Side-chain replacements in a minibinder against a Hint domain protein

The target is a Hedgehog/Intein (Hint) domain-containing protein from Rhodobacterales, possibly represented here by a single domain: MKDRAMTPQTTTQSDIPGALRPAGITVGTPVLTLDGELPVQFLALGDRVITRNGARVLKAISVQVLRDAAMIRVSASALGHDRPESDVFLAPSQKVLLRDWRAKALYGSETALVEAARLADGEYIRQETVAELRLFTLHFGRDEVIYAGGLELACESATVPA

The starting design is a minibinder of 91 residues: QRERRERRELRELIEYLSERILKYYDDNDDDYIFFAYEGDDDDDDDDDDVDDRPFSDEEIEDYQGRPSAPILEARYLRFLRRISRRPRRRR

In silico complex, binder last:
């Protein structure tokens, strides 16, 4: 381990957790960082991403392609004013922080972290099959909630490969 | 005003650089790619937290600005360095 800080190279695919339960952020979605909002494909390892608990260093990025995938389309403002700022696609297992009436009415709290699939209402939040899309999953070495596309999205911890 | 021209030029730069980034992923046959942190200094106590407290709504709004062209270009260069360190794909 000559480079003491972190592994300088990526690892093989077989070492990557989360491949069977896709979660992540689609191409073009702006992610809030200390350098402003950056489309997710521009994020680099070592970037300081803004989370609900402070700024965190981005430790790893997973990029996966989904084909003929059931996704949840969330219309602009479906979860509150400018949440999201424009229509977004979320994987069904992607957890979203609720801050609107749903949190109190359905979960008994001011906020609730809920999978996108459970939010589908058939109108403003709908399941749609998408022929192909690319998801970027951000890893911080701990569970964090980031700001992306005007939503607060969970990034659950994963083992950082050596 | 010139704001519309500047927004269009920034959007065009984002599209151009995004296309180059995405071409790398399209040319790679793997449906799943993982990049790990590129720590090349020996200081292991680089904080992975820059600010350890929740941001206020006002602070969040302050960071919601559009990125500048130099920031985007710098990120693209970091992307190129990252992919040069990845083990050679099979092609």
């Amino acid at each position: 381990m000559k480079d003491r800080a972190m592994t300088p190279q990526t690892t093989t695919q077989s070492d990557i957790p989360g491949a069977l339960r896709p979660a992540g952020i689609t191409v073009g979605t702006p992610v809030l960082t200390l350098d402003g909002e950056l489309p997710v494909q521009f994020l680099a390892l070592g970037d300081r991403v803004i989370t609900r608990n402070g700024a965190r260093v981005l430790k790893a990025i997973s990029v996966q392609v989904l084909r003929d995938a059931a996704m949840i389309r969330v219309s602009a403002s479906a979860l509150g004013h400018d949440r999201p700022e424009s229509d977004v696609f979320l994987a069904p297992s992607q957890k979203v922080l609720l801050r609107d009436w749903r949190a109190k009415a359905l979960y008994g709290s001011e906020t609730a972290l809920v999978e996108a699939a459970r939010l589908a209402d058939g109108e403003y939040i709908r399941q749609e099959t998408v022929a192909e899309l690319r998801l970027f999953t951000l890893h911080f070495g701990r569970d964090e909630v980031i700001y992306a596309g005007g939503l607060e999205l969970a990034c659950e911890s994963a083992t950082v490969p050596a | 005003q010139r704001e519309r021209r500047e927004r269009r030029e920034l959007r065009e730069l984002i599209e151009y650089l995004s296309e180059r980034i995405l071409k790398y992923y399209d040319d790679n046959d793997d449906d799943y790619i993982f990049f790990a942190y590129e720590g090349d200094d020996d200081d292991d106590d680089d904080d992975d937290d820059v600010d350890d407290r929740p941001f206020s709504d006002e602070e969040i709004e302050d960071y919601q600005g559009r990125p500048s062209a130099p920031i985007l270009e710098a990120r693209y260069l970091r992307f190129l360095r990252r992919i040069s360190r990845r083990p050679r794909r099979r092609r």

The site combines an exposed strand edge with hydrophobic patches and charged residues. Binder residues 31 to 37 pair through their backbone with the target stretch from Lys59 to Val65. The binder's first and fourth helices meet around target Phe42, with the fourth also reaching target Asp35 and Asp47. The intervening loops and helices cover target Leu32, Ile50 and Ala55.

All structures and binding outcomes described here are computed, and none is an experimental measurement. Each variant makes replacements in the best binder so far, called the incumbent, and is compared with it.

1. Asp49→Glu with Arg82→Gln is predicted to strengthen binding. In the second helix, position 49 gives up a salt bridge to target Arg56 and only grazes target Val57. In the fourth helix, position 82 exchanges packing against target Leu45 for a hydrogen bond to its backbone and contact with target Ala44. That bond is a plausible source of the gain, and both replacements are carried forward.

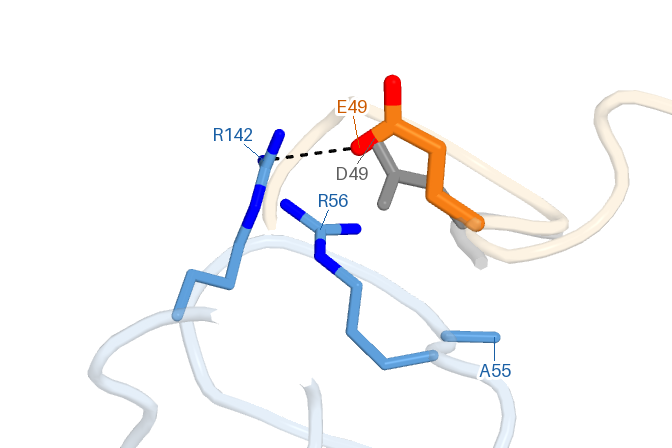
Asp49→Glu near target Ala55, Arg56 and Arg142, with the old side chain in gray, the new one in orange and target residues in blue. Each close-up shows one of several predicted models, with close polar atoms joined by dashes; the discussion ignores those that don't recur across predictions.

2. The variant with Leu17→Asp, Phe34→Met and Asp51→Val ranks far lower. Leu17 of the first helix rests against target Phe42, whereas aspartate finds no stable partner. On the strand, Met34 only brushes target Ala60 and Ser62, where phenylalanine packs. Val51 adds a backbone hydrogen bond to target Ala55, and the whole binder shifts. Placing a charge beside an aromatic patch may be the main cost.

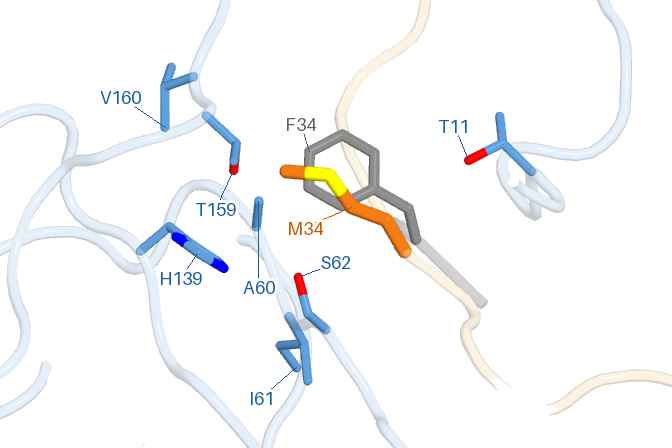
Phe34→Met with target residues including Ala60, Ile61, Ser62 and His139.

3. Ile33→Met and Arg75→Phe come out far behind in the prediction. Strand position 33 keeps its backbone hydrogen bond to target Val63. In the fourth helix, Phe75 lies against target Asp35 and Leu38 but cannot reproduce arginine's salt bridges to target Asp35 and Asp47. Leaving these carboxylates beside a nonpolar ring probably accounts for much of the loss.

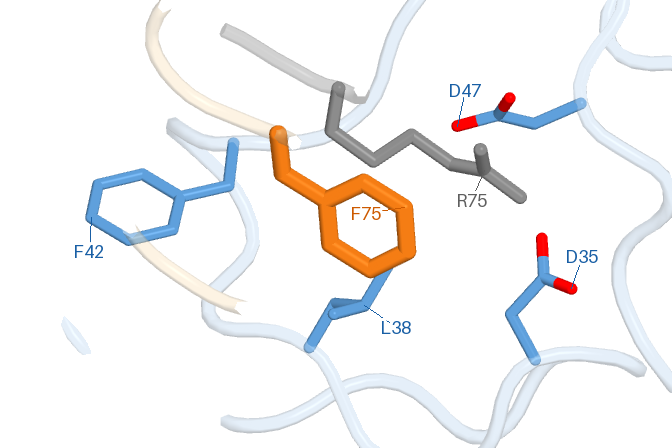
Arg75→Phe among target Asp35, Leu38, Phe42 and Asp47.

4. Weaker binding is predicted for Tyr25→Leu with Arg89→Phe. Tyr25, in the first helix, spans target Val63, Arg134 and Phe136, while the smaller leucine reaches only the last of these. Position 89 in the binder's tail has no persistent contact in either form, which points to the lost tyrosine packing as the likelier cause.

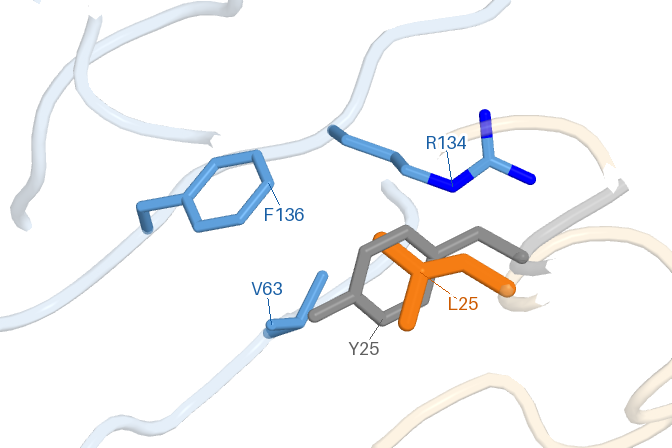
Tyr25→Leu beside target Val63, Arg134 and Phe136.

5. Together, Tyr25→Trp, Phe35→Ile and Gln82→Lys are predicted to weaken binding greatly. Trp25 retains target Val63 and Phe136 but loses target Arg134. Ile35 preserves the strand's backbone bond to target Ile61 without packing against that residue, and Lys82 forfeits the hydrogen bond to target Leu45. Each replacement removes an interaction, so the loss cannot be assigned to any one.

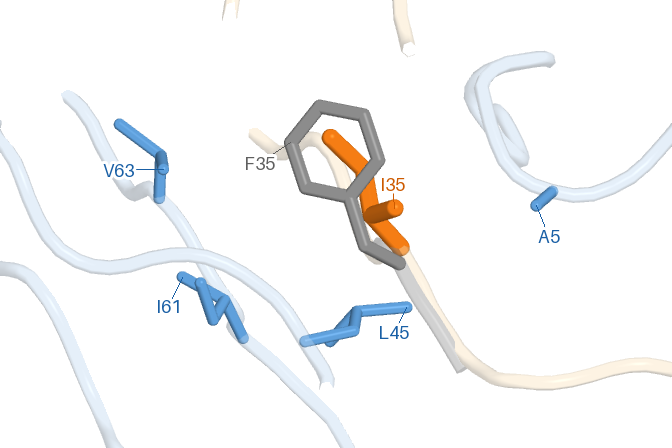
Phe35→Ile with target Ala5, Leu45, Ile61 and Val63.

6. Ile33→Leu, Glu49→Leu and Arg75→Lys leave the ranking about the same. Position 33 again keeps its backbone bond to target Val63, and position 49 remains marginal. Lys75 preserves the salt bridges to target Asp35 and Asp47, suggesting that this acidic patch accepts another polar partner more readily than phenylalanine. The incumbent is retained.

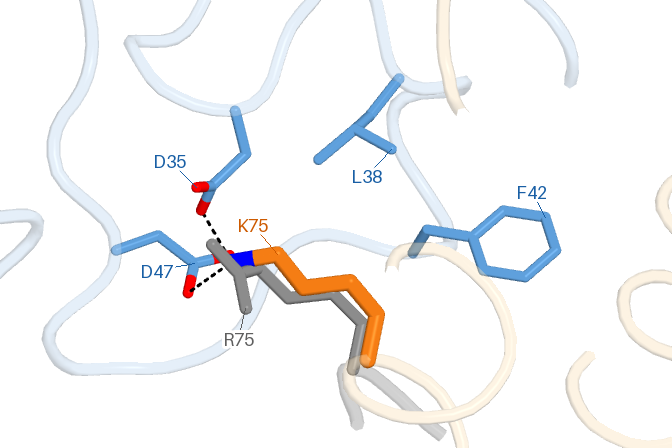
Arg75→Lys among target Asp35, Leu38, Phe42 and Asp47.

7. With Val50→Glu and Asp51→Ile, the design ranks higher. Loop position 50 moves from target Arg48 to lie against target Arg56 and Val57, hydrogen bonding to the latter's backbone. Ile51 keeps a backbone bond to target Arg56 and adds packing and backbone pairing with target Ala55. Binder Arg53 also pairs with the backbone of target Asn53 and Gly54. The loop appears better seated, although similar contacts from Val51 do not rescue variant 2. Both replacements enter the incumbent.

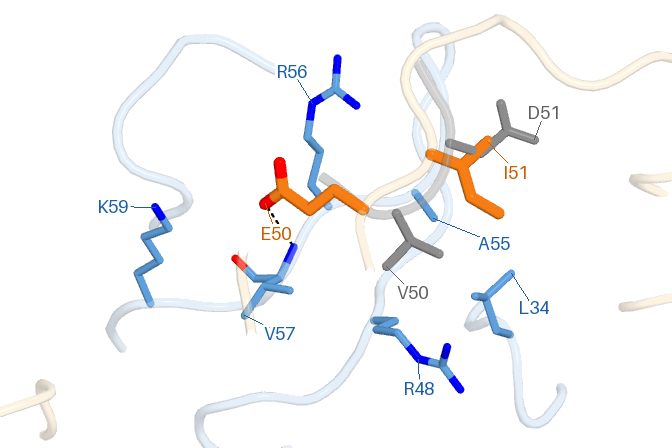
Val50→Glu and Asp51→Ile with target residues including Arg48, Ala55, Arg56 and Val57.

8. The combination of Tyr37→Leu, Arg53→His and Pro67→His comes out roughly level in the prediction. Leu37 still contacts target Leu45 and Lys59, trading a hydrogen bond to target Gly46 for backbone pairing with target Lys59. Binder His53 loses the bond to target Gly54, and His67 loses contact with target Leu38. New packing by the fourth helix may offset these losses in the loops. None of the replacements is kept.

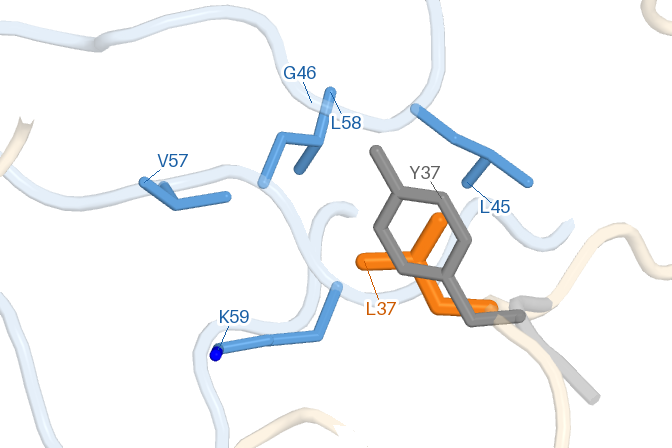
Tyr37→Leu near target Leu45, Gly46 and Lys59.

9. Leu22→Val with Leu72→Asp ranks lower. Leu22 in the first helix contacts target Val27, and Leu72 in the fourth contacts target Phe42, but neither successor holds a stable contact. The binder shifts, and its first helix loses interactions with target Gln41 and Phe42. As in variant 2, an aspartate near the aromatic patch is a likely liability, though shortening residue 22 may contribute.

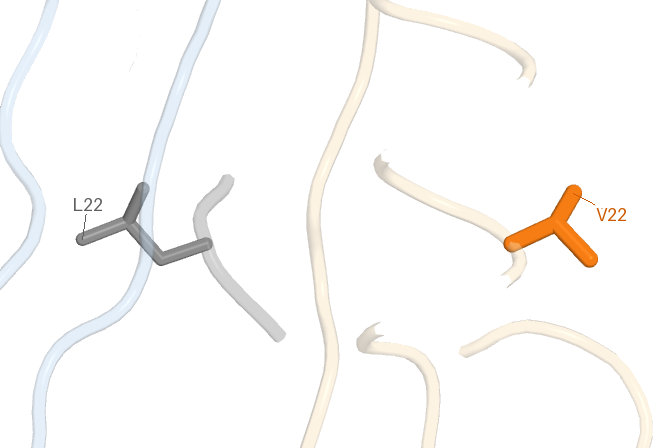
Leu22→Val, with the earlier binder superimposed on the variant's pose and no target residue near enough to be drawn.

10. Tyr25→His and Asp46→Asn are predicted to weaken binding. His25 keeps contact with target Arg134 but loses target Val63 and Phe136, suggesting that a smaller, more polar ring covers this surface poorly. In the second helix, Asn46 loses the aspartate's contact with target Val57, and binder Tyr37 also loses its hydrogen bond to target Gly46, so the penalty may be shared.

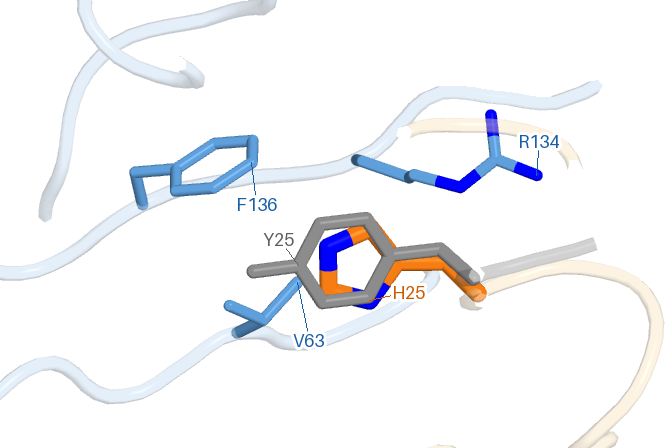
Tyr25→His beside target Val63, Arg134 and Phe136.

11. The pair Ile14→Ala and Leu17→Met comes out behind in the prediction. In the first helix, Ile14 lightly touches target Pro39 and Phe42, and alanine grazes only the latter. Met17 lies against target Phe42 as leucine does. These small contact differences do not clearly explain the result.

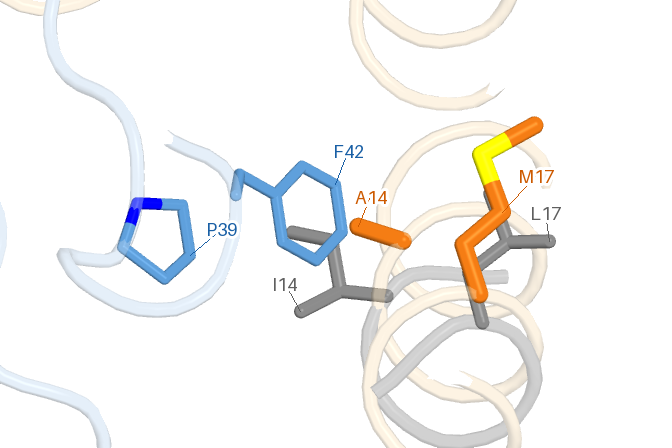
Ile14→Ala and Leu17→Met with target Pro39 and Phe42.

12. Predicted binding is essentially unchanged by Tyr32→Ile with Glu49→Leu. Strand position 32 exchanges its hydrogen bond and packing with target Ser62 for contacts with target Ile16 and Gln64, while position 49 moves from target Arg48 to target Val57. Both positions seem tolerant of different chemistry, and the incumbent stands.

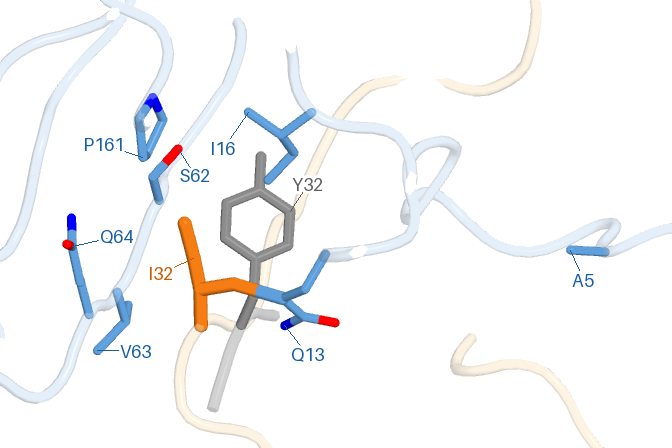
Tyr32→Ile with target residues including Ile16, Ser62 and Gln64.

13. A lower rank follows Ala36→Ser, Leu72→Ala and Gln82→Phe. Strand position 36 makes only glancing contacts before and after. Ala72 scarcely reaches target Phe42, against which leucine packs. Phe82 lies against target Pro8 and Leu45, but its ring cannot supply glutamine's hydrogen bond to the target backbone. Either loss in the fourth helix could explain the decline.

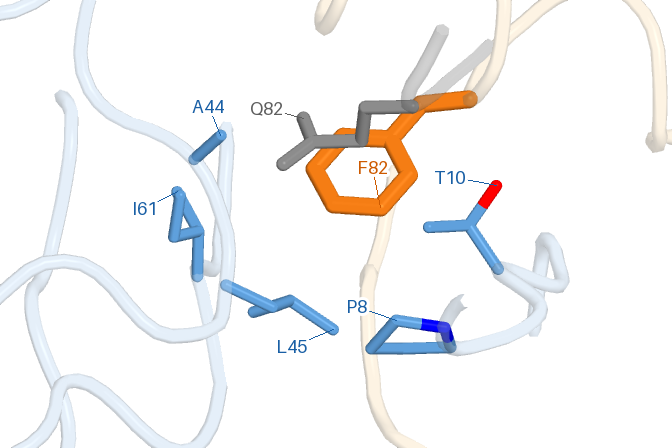
Gln82→Phe with target residues including Pro8, Ala44 and Leu45.

14. Phe34→Thr, Arg75→Gln and Arg78→Lys come out ahead in the prediction. Thr34 replaces packing against target Ala60 and Ser62 with a hydrogen bond to that serine. Gln75 gives up arginine's salt bridges but hydrogen bonds to target Asp47 and the backbone of target Phe42, while packing against target Leu38 and Phe42. One helical turn away, Lys78 keeps the salt bridge to target Asp47 and loses a bond to target Gly46. Position 75 thus appears to need a polar group more than a charge, although no replacement is tested alone. All three are carried forward.

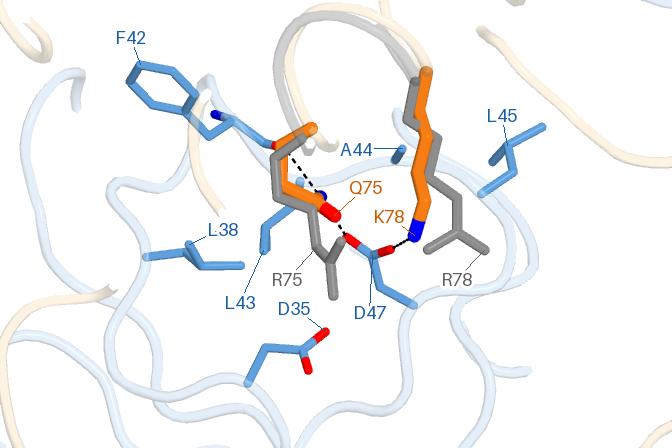
Arg75→Gln and Arg78→Lys with target residues including Asp35, Leu38, Phe42, Ala44 and Asp47.

15. Ile14→Leu with Tyr32→Arg ranks about level with the incumbent. Leu14 settles against target Pro39 and Phe42, which isoleucine only brushes. Arg32 hydrogen bonds to target Ser62 and Gln64, where tyrosine packs. The cost of ordering and desolvating a flexible arginine may cancel the added interactions, and neither replacement is adopted.

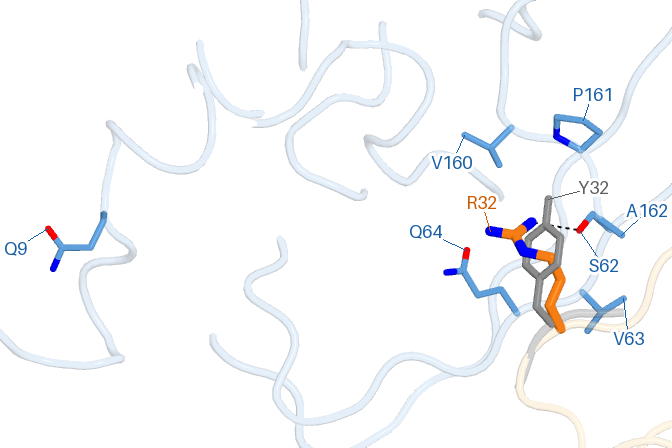
Tyr32→Arg with target residues including Ser62, Val63 and Gln64.

16. The variant carrying Phe55→Ser and Leu72→Met ranks far lower. In the incumbent, loop residue Phe55 covers target Ile50, Gly54 and Ala55, and Leu72 meets target Phe42. The variant cannot be placed reliably on the target, so its contacts are unknown. Since methionine remains hydrophobic, exchanging the aromatic ring for a small polar group is the more probable cause.

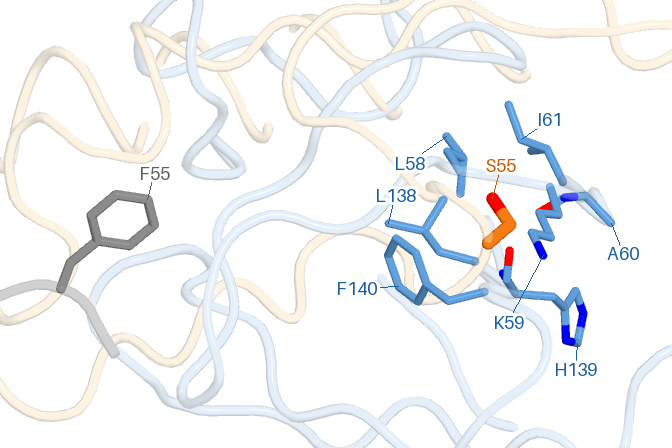
Phe55→Ser, with the variant superimposed on the earlier design's pose and target residues including Leu58, Ile61 and Phe140.

17. Binding is predicted to weaken with Ile14→Trp and Asp52→Asn. Trp14 packs against target Pro39 and Phe42 more fully than isoleucine. In the loop, Asn52 reduces a salt bridge with target Arg56 to a neutral hydrogen bond, and binder Glu50 loses its hold on target Arg56 and Val57. A loosened loop may outweigh the extra packing, though tryptophan's bulk could carry its own cost.

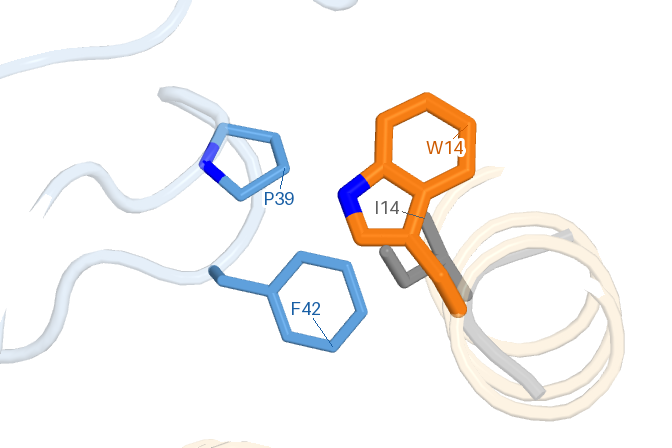
Ile14→Trp beside target Pro39 and Phe42.

18. Tyr32→Gln with Tyr63→Ala falls behind in the prediction. Gln32 keeps contact with target Gln64 but loses target Ser62. In the third helix, Tyr63 spans target Leu32, Leu34 and Ile50, whereas alanine reaches only the first. Given the earlier tolerance at binder position 32, uncovering this hydrophobic patch is the likelier explanation.

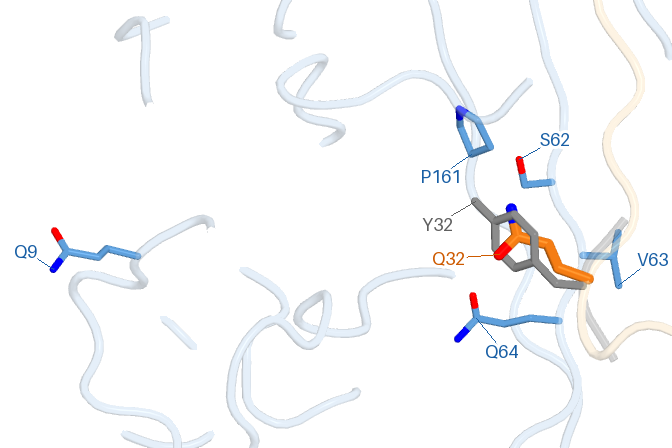
Tyr32→Gln with target residues including Ser62, Val63 and Gln64.

The best design overall is variant 14, which ranks far higher than the start and has a confidently predicted interface. It combines Phe34→Thr, Asp49→Glu, Val50→Glu, Asp51→Ile, Arg75→Gln, Arg78→Lys and Arg82→Gln.

Its sequence is: QRERRERRELRELIEYLSERILKYYDDNDDDYITFAYEGDDDDDDDDDEEIDRPFSDEEIEDYQGRPSAPILEAQYLKFLRQISRRPRRRR

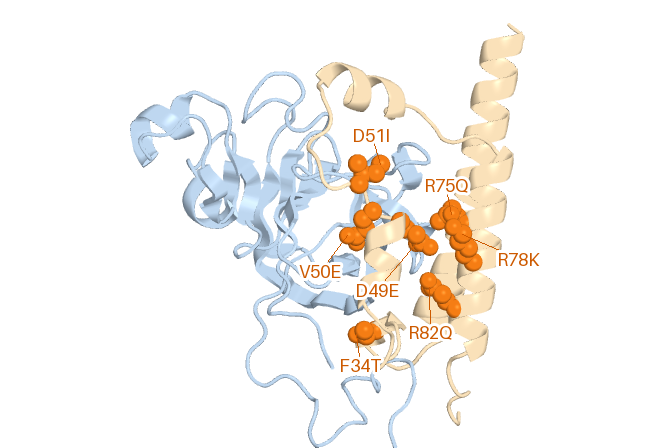
The final complex, with the target in pale blue, the binder in pale orange and side chains that differ from the start as orange spheres.

Because replacements always come in groups, the preferences of individual positions remain inferences. The predictions favor a binder that pairs with the target's strand edge and covers its hydrophobic patches with substantial side chains. Binder Leu17, Ile21 and Leu72 surround target Phe42, and binder Tyr25 spans target Val63, Arg134 and Phe136. Binder Phe35 rests on target Leu45, while binder Phe55 and Tyr63 cover the surface around target Ile50.

Around this packing, the predictions favor well-placed polar groups: Thr34 for target Ser62, Gln75 and Lys78 for target Asp47, and Gln82 for the backbone of target Leu45. In the binder's central loop, they favor acidic Glu50 and Asp52 near target Arg142 and Arg56, with nonpolar Ile51 against target Ala55. Binder positions 32 and 49 appear comparatively permissive. The changes to avoid, on these predictions, are aspartate at binder positions 17 or 72, small side chains at 55, 63 or 72, phenylalanine at the hydrogen-bonding positions 75 and 82, and the exchange of Tyr25 for leucine, histidine or tryptophan.